Side-chain edits in a nanobody designed against a phage head-tail connector protein

The starting design is a 119-residue nanobody (VHH) modelled mainly along one helix of its target, the phage gp6-like head-tail connector protein from Macrococcus. Every structure and binding outcome here comes from computation rather than measurement. Residues are numbered sequentially along each chain, not by an antibody scheme.

Target sequence: MELEKVKTWLKIDGPDFDDEILDLISEAQSELLLSGVPNVEETDPAYPLYRKALKYIITRDFESRGMEDVEDKTLTSLVLKLKASVGS

Starting design: EVQLQESGGGLVQAGGSLRLSCAASGRPIRDYAMGWFRQAPGKEREFVAEIGRTGGRTYYADSVKGRFTISRDNAKNTVYLQMNSLKPEDTAVYYCAAFDYSALLWDYWGQGTQVTVSS

Computed backbone of the complex, before any changes:
């Protein structure tokens, strides 16, 4: 996932947030790893759902700017679907 | 192509401390989020800690929060993992890794260094 694609998702122009966005990308993947979703390569049939989960996490964390969420039912649902798709 | 080499593993008593180093070559680590993973015998490799490109953001597995500290020195092209209050459950091979933003994977790995915590 390229930095410019994420900037388009977030409707960000210019480089002011580049370092933050790059860190949010790697952190989103790490959150999925900690939730039991392994790395998913682009050739895997589960990749579209994996990319959707990353987009969700990056957007959530960028917009909240570090505010804590007590519960995230949307992420929980995505994680469960991904585990069913990649775990077999 | 970034190449990674871990060092600093060894045998330590429970409650002790150990500092791991990861020397990088081929590419500057300032271009990468850097992380530590570990793999105990018979288990899958698991995420331990991550530090962002600039070093201002860190992220830890719950099992190591408060005990382990990741840091980076971009001038020395090196990443560190300070491990305090070690437990037998921390026994594993520890791997340094760098994140590939194009592939969305921890794609670059070192060879690993063994950490053994005796009770």
């Amino acid at each position: 996932m390229e930095l410019e694609k994420v900037k388009t998702w977030l409707k960000i122009d210019g480089p002011d947030f580049d370092d933050e966005i790059l860190d949010l990308i790697s952190e989103a993947q790490s959150e999925l790893l900690l939730s039991g979703v392994p790395n998913v390569e682009e050739t895997d049939p589960a990749y579209p759902l994996y990319r959707k989960a990353l987009k969700y996490i990056i957007t959530r964390d960028f917009e909240s700017r570090g505010m804590e969420d007590v519960e995230d039912k949307t992420l929980t649902s995505l994680v469960l679907k991904l585990k069913a798709s990649v775990g077999s | 192509e970034v190449q990674l080499q871990e060092s600093g593993g060894g045998l330590v008593q429970a409650g002790g401390s150990l500092r791991l180093s990861c020397a990088a070559s081929g590419r500057p680590i300032r271009d990468y989020a850097m992380g530590w993973f570990r793999q105990a015998p018979g288990k899958e490799r698991e995420f331990v800690a991550e530090i962002g490109r600039t070093g201002g953001r860190t992220y830890y597995a719950d099992s190591v929060k408060g005990r382990f500290t990741i840091s980076r020195d971009n001038a020395k092209n090196t990443v560190y993992l300070q491990m305090n209050s070690l437990k037998p459950e921390d026994t594993a091979v520890y791997y340094c890794a760098a994140f590939d933003y194009s592939a969305l994977l921890w794609d670059y790995w070192g060879q690993g260094t063994q950490v053994t915590v005796s009770s």

The binder's CDR2 loop faces the acidic target residues Asp19, Asp23 and Glu27 and hydrogen bonds to Ser26 and Ser30. CDR3 covers the target's Leu22, Ile25 and Gln29 and reaches Asn39 in a loop. Farther along the helix, the binder's framework residues Phe37 and Phe47 rest against target Leu33 and Leu34, respectively. Each trial edits the parent, meaning the best design so far, and edits are carried forward only when they improve on it.

Trial 1 makes Arg53Gln, Arg57Ile and Tyr59Asn in CDR2. The arginines form salt bridges with target Asp19 and Glu27, respectively, and the tyrosine lies against Ser30, Glu31 and Leu34. The variant's affinity is estimated to be lower than the parent's. No reliable pose emerges, but removing two positive charges from beside an acidic surface is a plausible cause.

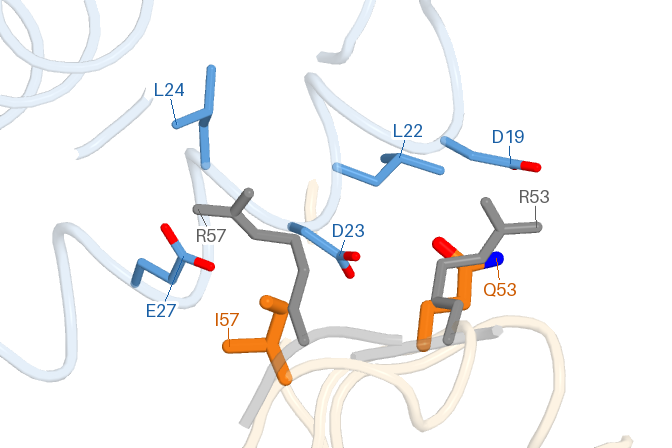
Arg53Gln and Arg57Ile, with old side chains gray, new ones orange, and target residues, including Asp19, Asp23 and Glu27, blue. These views use one predicted model apiece and draw its polar contacts as dashes; the text follows the consensus of the predictions, so the two can differ.

Trial 2 combines Glu50Asn and Arg53Asn in CDR2. The glutamate hydrogen bonds to target Ser26 and Ser30, while the arginine contacts Asp19, Leu22 and Asp23. Following these edits, the target is predicted to be bound less well than by the parent. The pose is uncertain, though asparagine may be too short to keep either set of contacts.

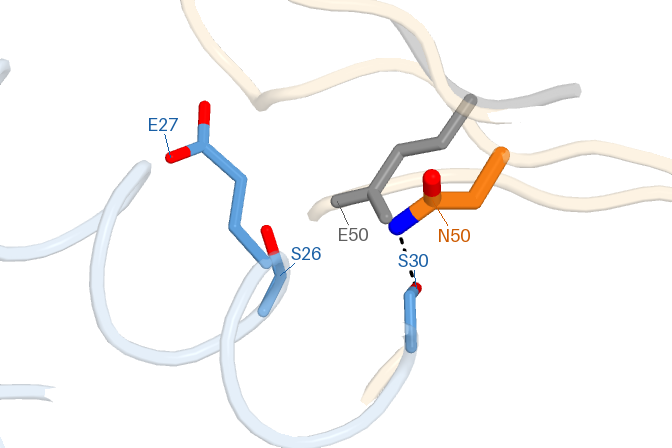
Glu50Asn beside target Ser26, Glu27 and Ser30.

Trial 3 makes Leu104Glu in CDR3, where the leucine grazes target Ile25, Gln29, Tyr47, Tyr50 and Leu54. After this edit, the binder is expected to bind more loosely. The glutamate cannot be placed reliably, but a charge probably suits this largely hydrophobic patch poorly.

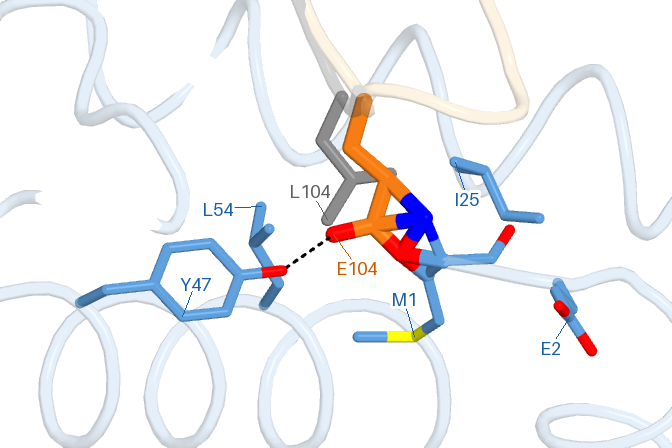
Leu104Glu near target Ile25, Tyr47 and Leu54.

Trial 4 brings together Ala33Gln in CDR1, Arg57Asn in CDR2 and Phe99Tyr in CDR3. The alanine just reaches target Ser26, the arginine meets Asp23 and Glu27, and the phenylalanine covers Ile25, Ser26 and Gln29. Estimated affinity falls below the parent's. Without a dependable pose, a lost salt bridge cannot be told apart from possible crowding near target Ser26.

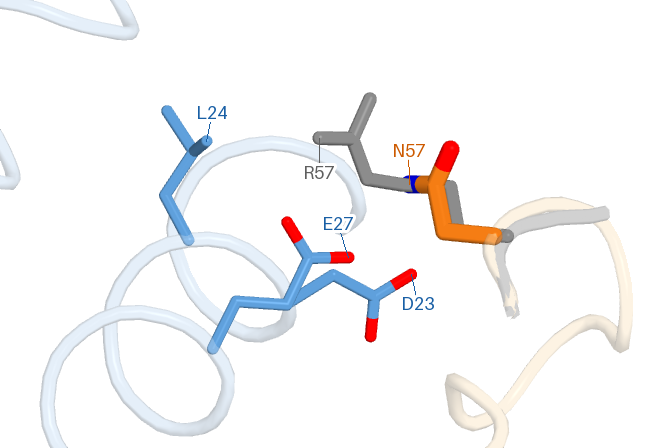
Arg57Asn, laid onto the parent's pose, with target Asp23, Leu24 and Glu27.

Trial 5 makes Arg57Glu along with Tyr101Met and Ser102Thr in CDR3. The arginine pairs with target Glu27, the tyrosine lies on Leu22 and Ile25, and the serine has no steady partner. The target is predicted to be held more weakly than by the parent. The new contacts are unresolved, but a glutamate facing acidic residues may be repelled.

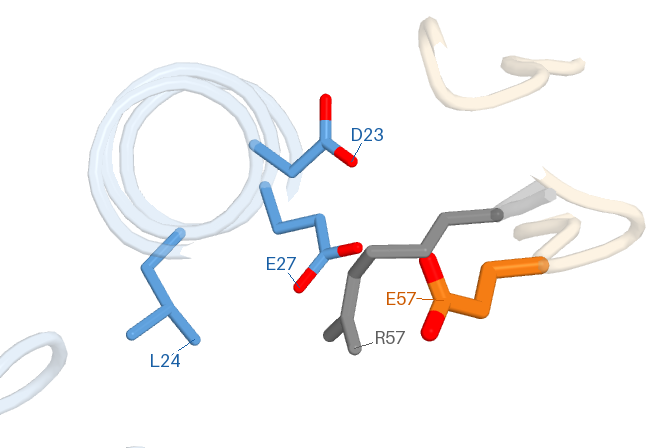
Arg57Glu beside target Asp23, Leu24 and Glu27.

Trial 6 pairs Gly52Tyr in CDR2 with Leu104Phe. The glycine only brushes target Asp23, and the leucine skims the patch around Ile25. With both edits, the binder is expected to bind more loosely. One or both rings may be too bulky, although there is no firm pose to show it.

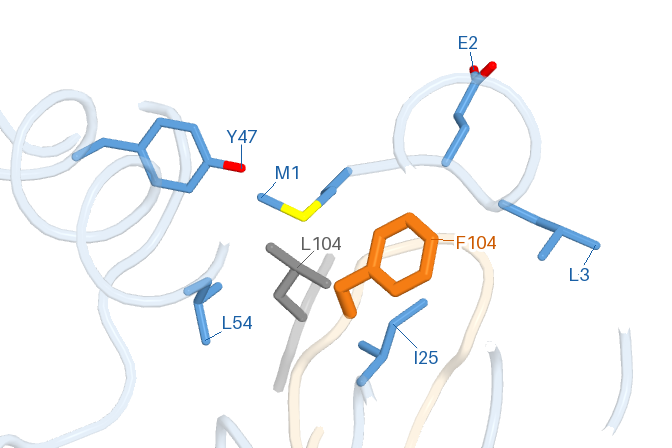
Leu104Phe near target Ile25, Tyr47 and Leu54.

Trial 7 makes Gly52Leu, Gly56Arg and Leu104Val. Binder Gly52 and Leu104 have only glancing contacts, around target Asp23 and Ile25, and Gly56 in CDR2 has no consistent contact. The variant's affinity is estimated to be far higher than the parent's, and it becomes the new parent.

The new leucine packs against target Asp23 and Glu27, and the arginine forms a salt bridge with Asp23. The valine sits against target Ile25 and Gln29, with a backbone hydrogen bond to Tyr50. Binder Thr54 and Tyr59 gain hydrogen bonds to target Asp23 and Glu27, respectively, while some contacts of binder Phe47, Glu50 and Arg53 lapse. Closer packing and added positive charge could both help, but no single edit can be credited.

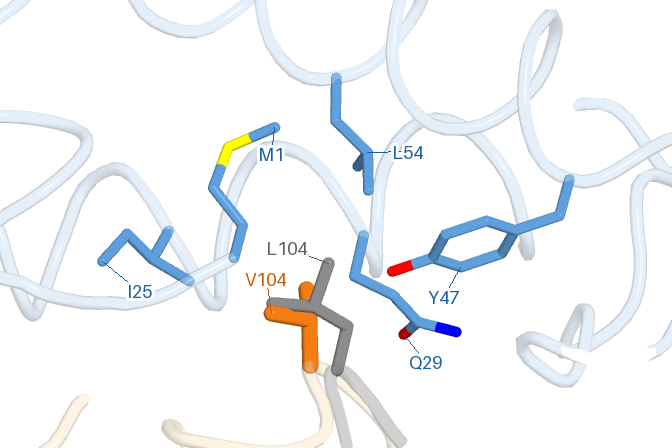
Leu104Val near target Ile25, Gln29, Tyr47 and Leu54.

Trial 8 makes Glu50Leu, Tyr101Lys and Ser102Asp. The glutamate bonds to target Ser26 and Ser30, the tyrosine covers Leu22 and Ile25, and the serine now grazes Met1 and Glu2. Following these edits, the target is predicted to be bound far less well than by the parent. No clear pose results, but leucine cannot supply the side-chain hydrogen bonds, and lysine probably replaces aromatic packing poorly.

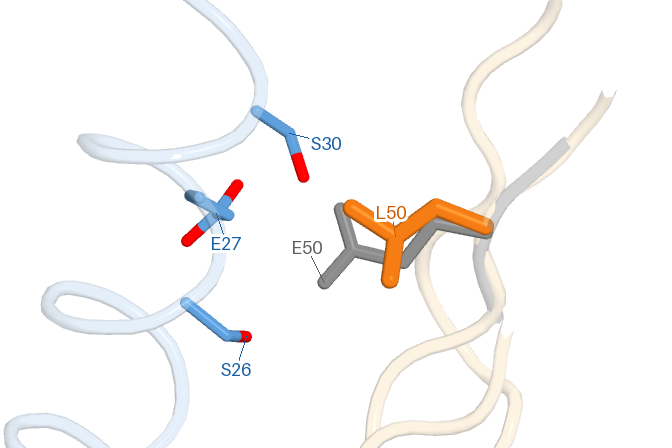
Glu50Leu, superimposed on the parent's pose, with target Ser26, Glu27 and Ser30.

Trial 9 makes Arg53Glu alone, at a residue that pairs with target Asp19 and leans on Leu22. After this edit, the binder is expected to bind much more loosely. Although the pose is uncertain, the charge reversal probably turns attraction to Asp19 into repulsion.

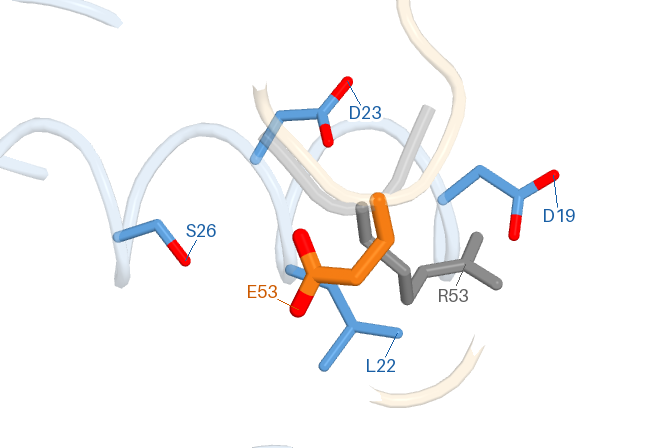
Arg53Glu beside target Asp19, Leu22 and Asp23.

Trial 10 combines Thr54Val, Arg57Thr and Leu105Pro. The threonine touches target Asp19 and hydrogen bonds to Asp23, the arginine pairs with Glu27, and the CDR3 leucine rests on Asn39. Affinity is estimated to be far below the parent's, and no trustworthy pose is found. Lost polar contacts in CDR2 could be responsible, as could a proline that reshapes CDR3.

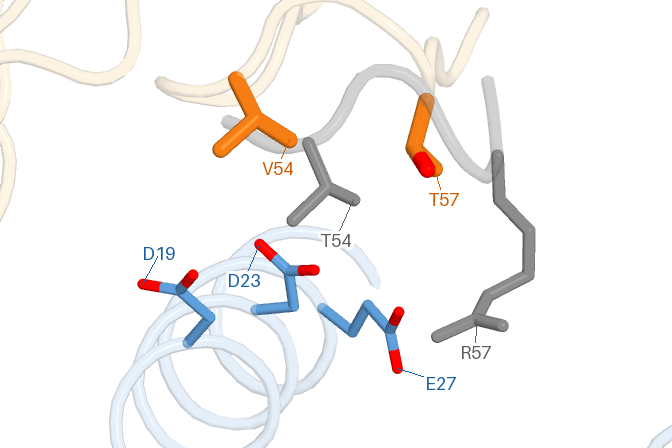
Thr54Val and Arg57Thr with target Asp19, Asp23 and Glu27.

Trial 11 makes Leu52Ile, Arg57Lys and Ser102Thr. The leucine lies on target Asp23 and Glu27, the arginine pairs with Glu27, and the serine skirts Met1 and Glu2. The target is predicted to be held far more weakly than by the parent. These edits preserve charge and polarity, and with no reliable pose, the contacts do not explain so large a loss.

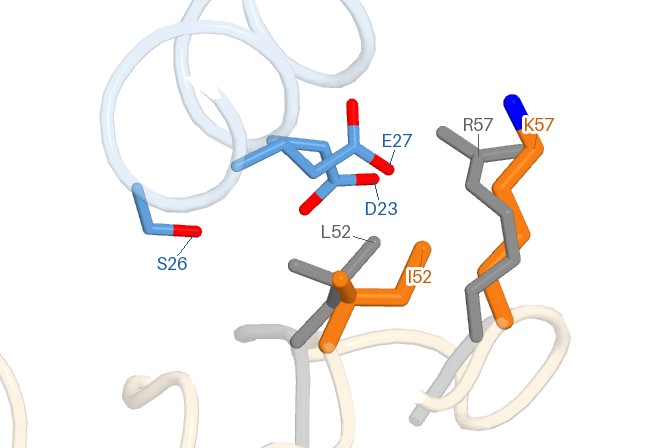
Leu52Ile and Arg57Lys with target Asp23, Ser26 and Glu27.

Trial 12 makes Glu50Tyr, Arg57Asn and Tyr59Phe. Binder Glu50 bonds to target Ser26 and Ser30, while the other two residues engage Glu27. After these edits, the binder is expected to bind much more loosely. Its placement is unclear, but losing the charge and hydroxyl that meet Glu27 probably hurts, and the ring at position 50 may crowd the helix.

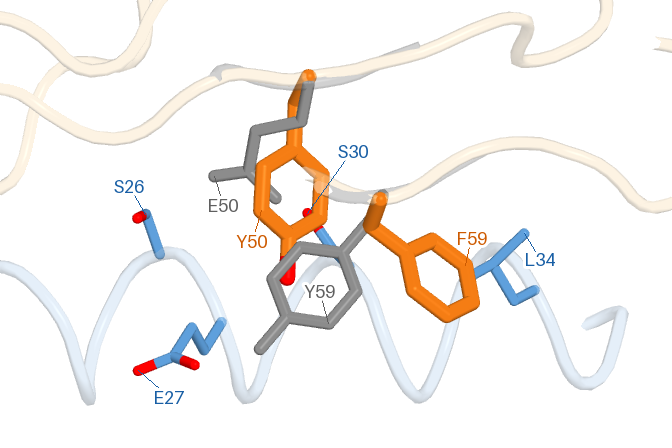
Glu50Tyr and Tyr59Phe, laid onto the parent's pose, with target Ser26, Glu27, Ser30 and Leu34.

Trial 13 makes Leu52Val, where the leucine contacts target Asp23 and Glu27. The variant's affinity is estimated to be higher than the parent's, so the edit is carried forward. Valine keeps both contacts. Binder Phe47 regains its contact with target Ser30, binder Arg53 recovers its backbone hydrogen bond to Asp23, and binder Arg56 gains a salt bridge with Glu20. The smaller side chain may let its neighbours settle closer to the helix.

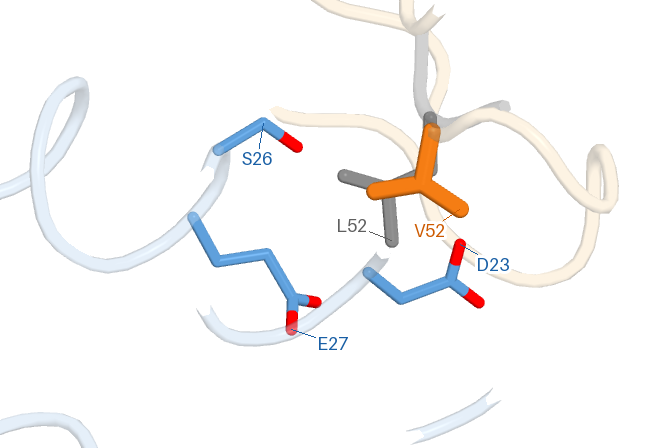
Leu52Val beside target Asp23, Ser26 and Glu27.

Trial 14 makes Trp106Leu in CDR3, where the tryptophan hydrogen bonds to target Gln29. Following this edit, the target is predicted to be bound far less well than by the parent. The pose is unresolved, but the loss of that bond, or of the large ring's support for the loop, is a likely cause.

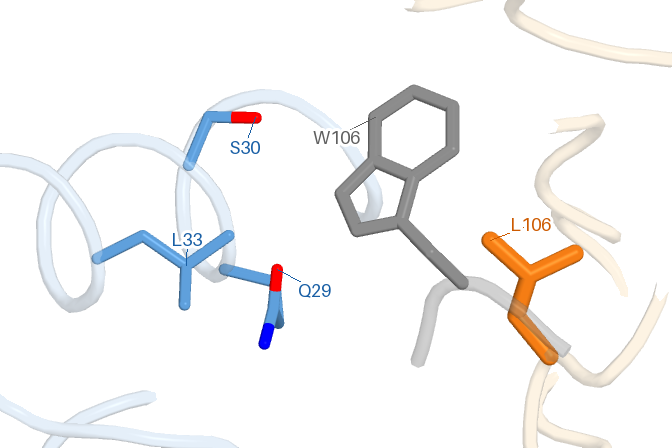
Trp106Leu, superimposed on the parent's pose, with target Gln29, Ser30 and Leu33.

Trial 15 combines Val52Asp, Tyr59Glu and Tyr101Arg. The first position contacts target Asp23 and Glu27, the second hydrogen bonds to Glu27, and the third covers Leu22 and Ile25. After these edits, the binder is expected to bind much more loosely. No dependable pose remains, plausibly because two new acids face acidic residues and a charge replaces hydrophobic packing.

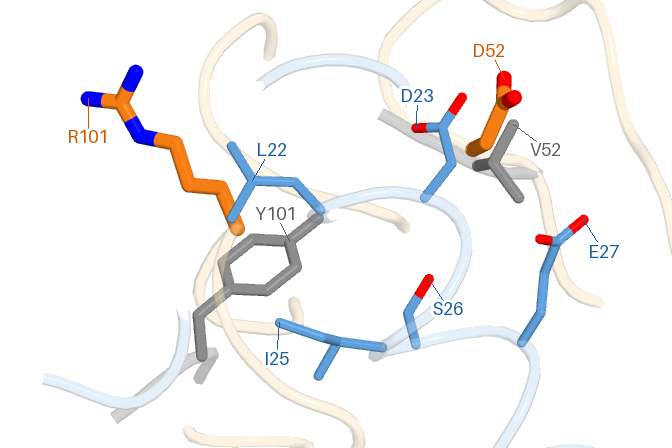
Tyr101Arg and Val52Asp, laid onto the parent's pose, with target Leu22, Asp23, Ile25 and Glu27.

Trial 16 makes Ser102Asp and Leu105Ala. The serine brushes target Glu2, and the leucine rests on Asn39. Estimated affinity is higher than the parent's, and both edits are kept. The aspartate only grazes target Met1 and Glu2, the alanine scarcely reaches Asn39, and binder Val104 loses its backbone hydrogen bond to target Tyr50. These contacts do not account for the gain.

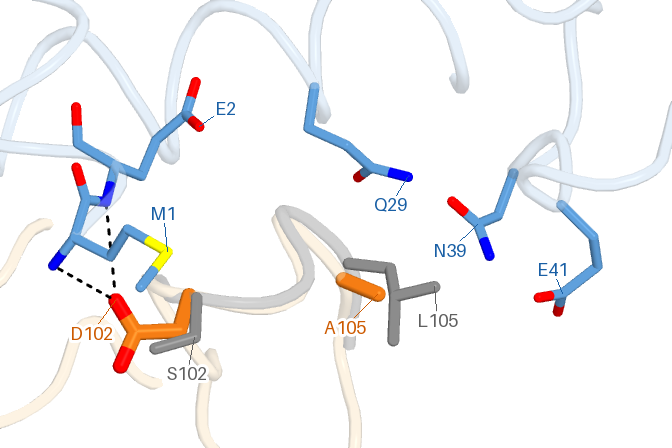
Leu105Ala and Ser102Asp with target Met1, Glu2 and Asn39.

Trial 17 pairs Arg57Lys with Val104Leu. The arginine both packs against target Glu27 and forms a salt bridge with it, and the valine touches Glu2, Ile25 and Gln29. Following these edits, the target is predicted to be bound less well than by the parent. Lysine keeps the salt bridge but not the packing, while leucine trades target Ile25 and Gln29 for Arg51 and Leu54. Either change could loosen the fit along the main helix.

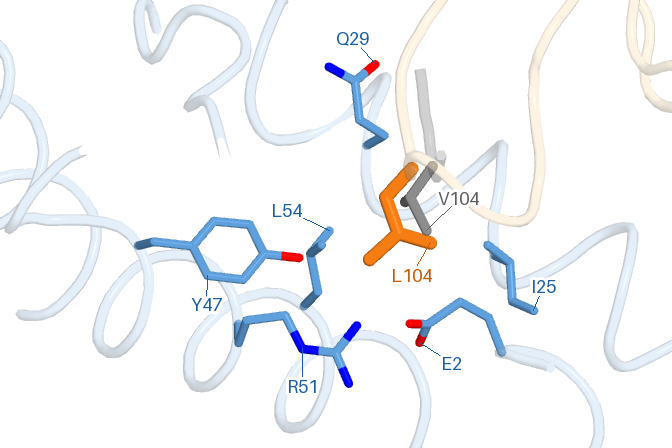
Val104Leu near target Glu2, Ile25, Gln29, Arg51 and Leu54.

The best design overall comes from trial 16 and differs from the start by Gly52Val, Gly56Arg, Ser102Asp, Leu104Val and Leu105Ala. It is predicted to bind far better than the starting design, and its interface is modelled with confidence.

Final design: EVQLQESGGGLVQAGGSLRLSCAASGRPIRDYAMGWFRQAPGKEREFVAEIVRTGRRTYYADSVKGRFTISRDNAKNTVYLQMNSLKPEDTAVYYCAAFDYDAVAWDYWGQGTQVTVSS

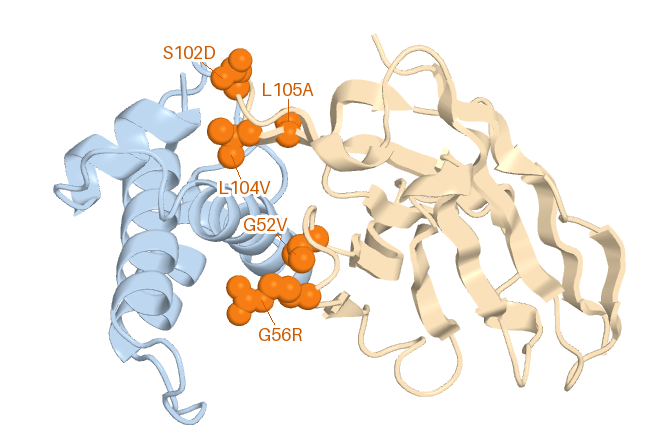
The whole final complex, with the target pale blue, the binder pale orange and side chains that differ from the start as orange spheres.

The predictions favor a binder that meets the target's Asp19, Asp23 and Glu27 with positive charges and hydrogen-bond donors. Binder Arg53 and Arg57 supply the salt bridges, Thr54 and Tyr59 supply hydroxyls, and Glu50 bonds to the target's nearby serines. Of these, only Arg53 is tested alone, although every variant that replaces Arg57 fares worse. A compact hydrophobic residue suits position 52, with valine preferred to leucine. Binder Arg56 arrives with a large predicted gain, but it is not among the final design's main contacts.

In CDR3, the predictions favor keeping the aromatic Phe99 and Tyr101 over the surface around target Ile25, with valine at 104 and Trp106 bonding to target Gln29. The binder's Asp102 and Ala105 help as a pair for unclear reasons, and its unedited Phe37 and Phe47 cover target Leu33 and Leu34. The changes to avoid are acids facing the target's acidic stretch, especially at position 53, glutamate at 104 and leucine at 106. Large rings at 52 and 104 and positive charges at 101 also appear unfavorable, though that evidence comes only from combined edits.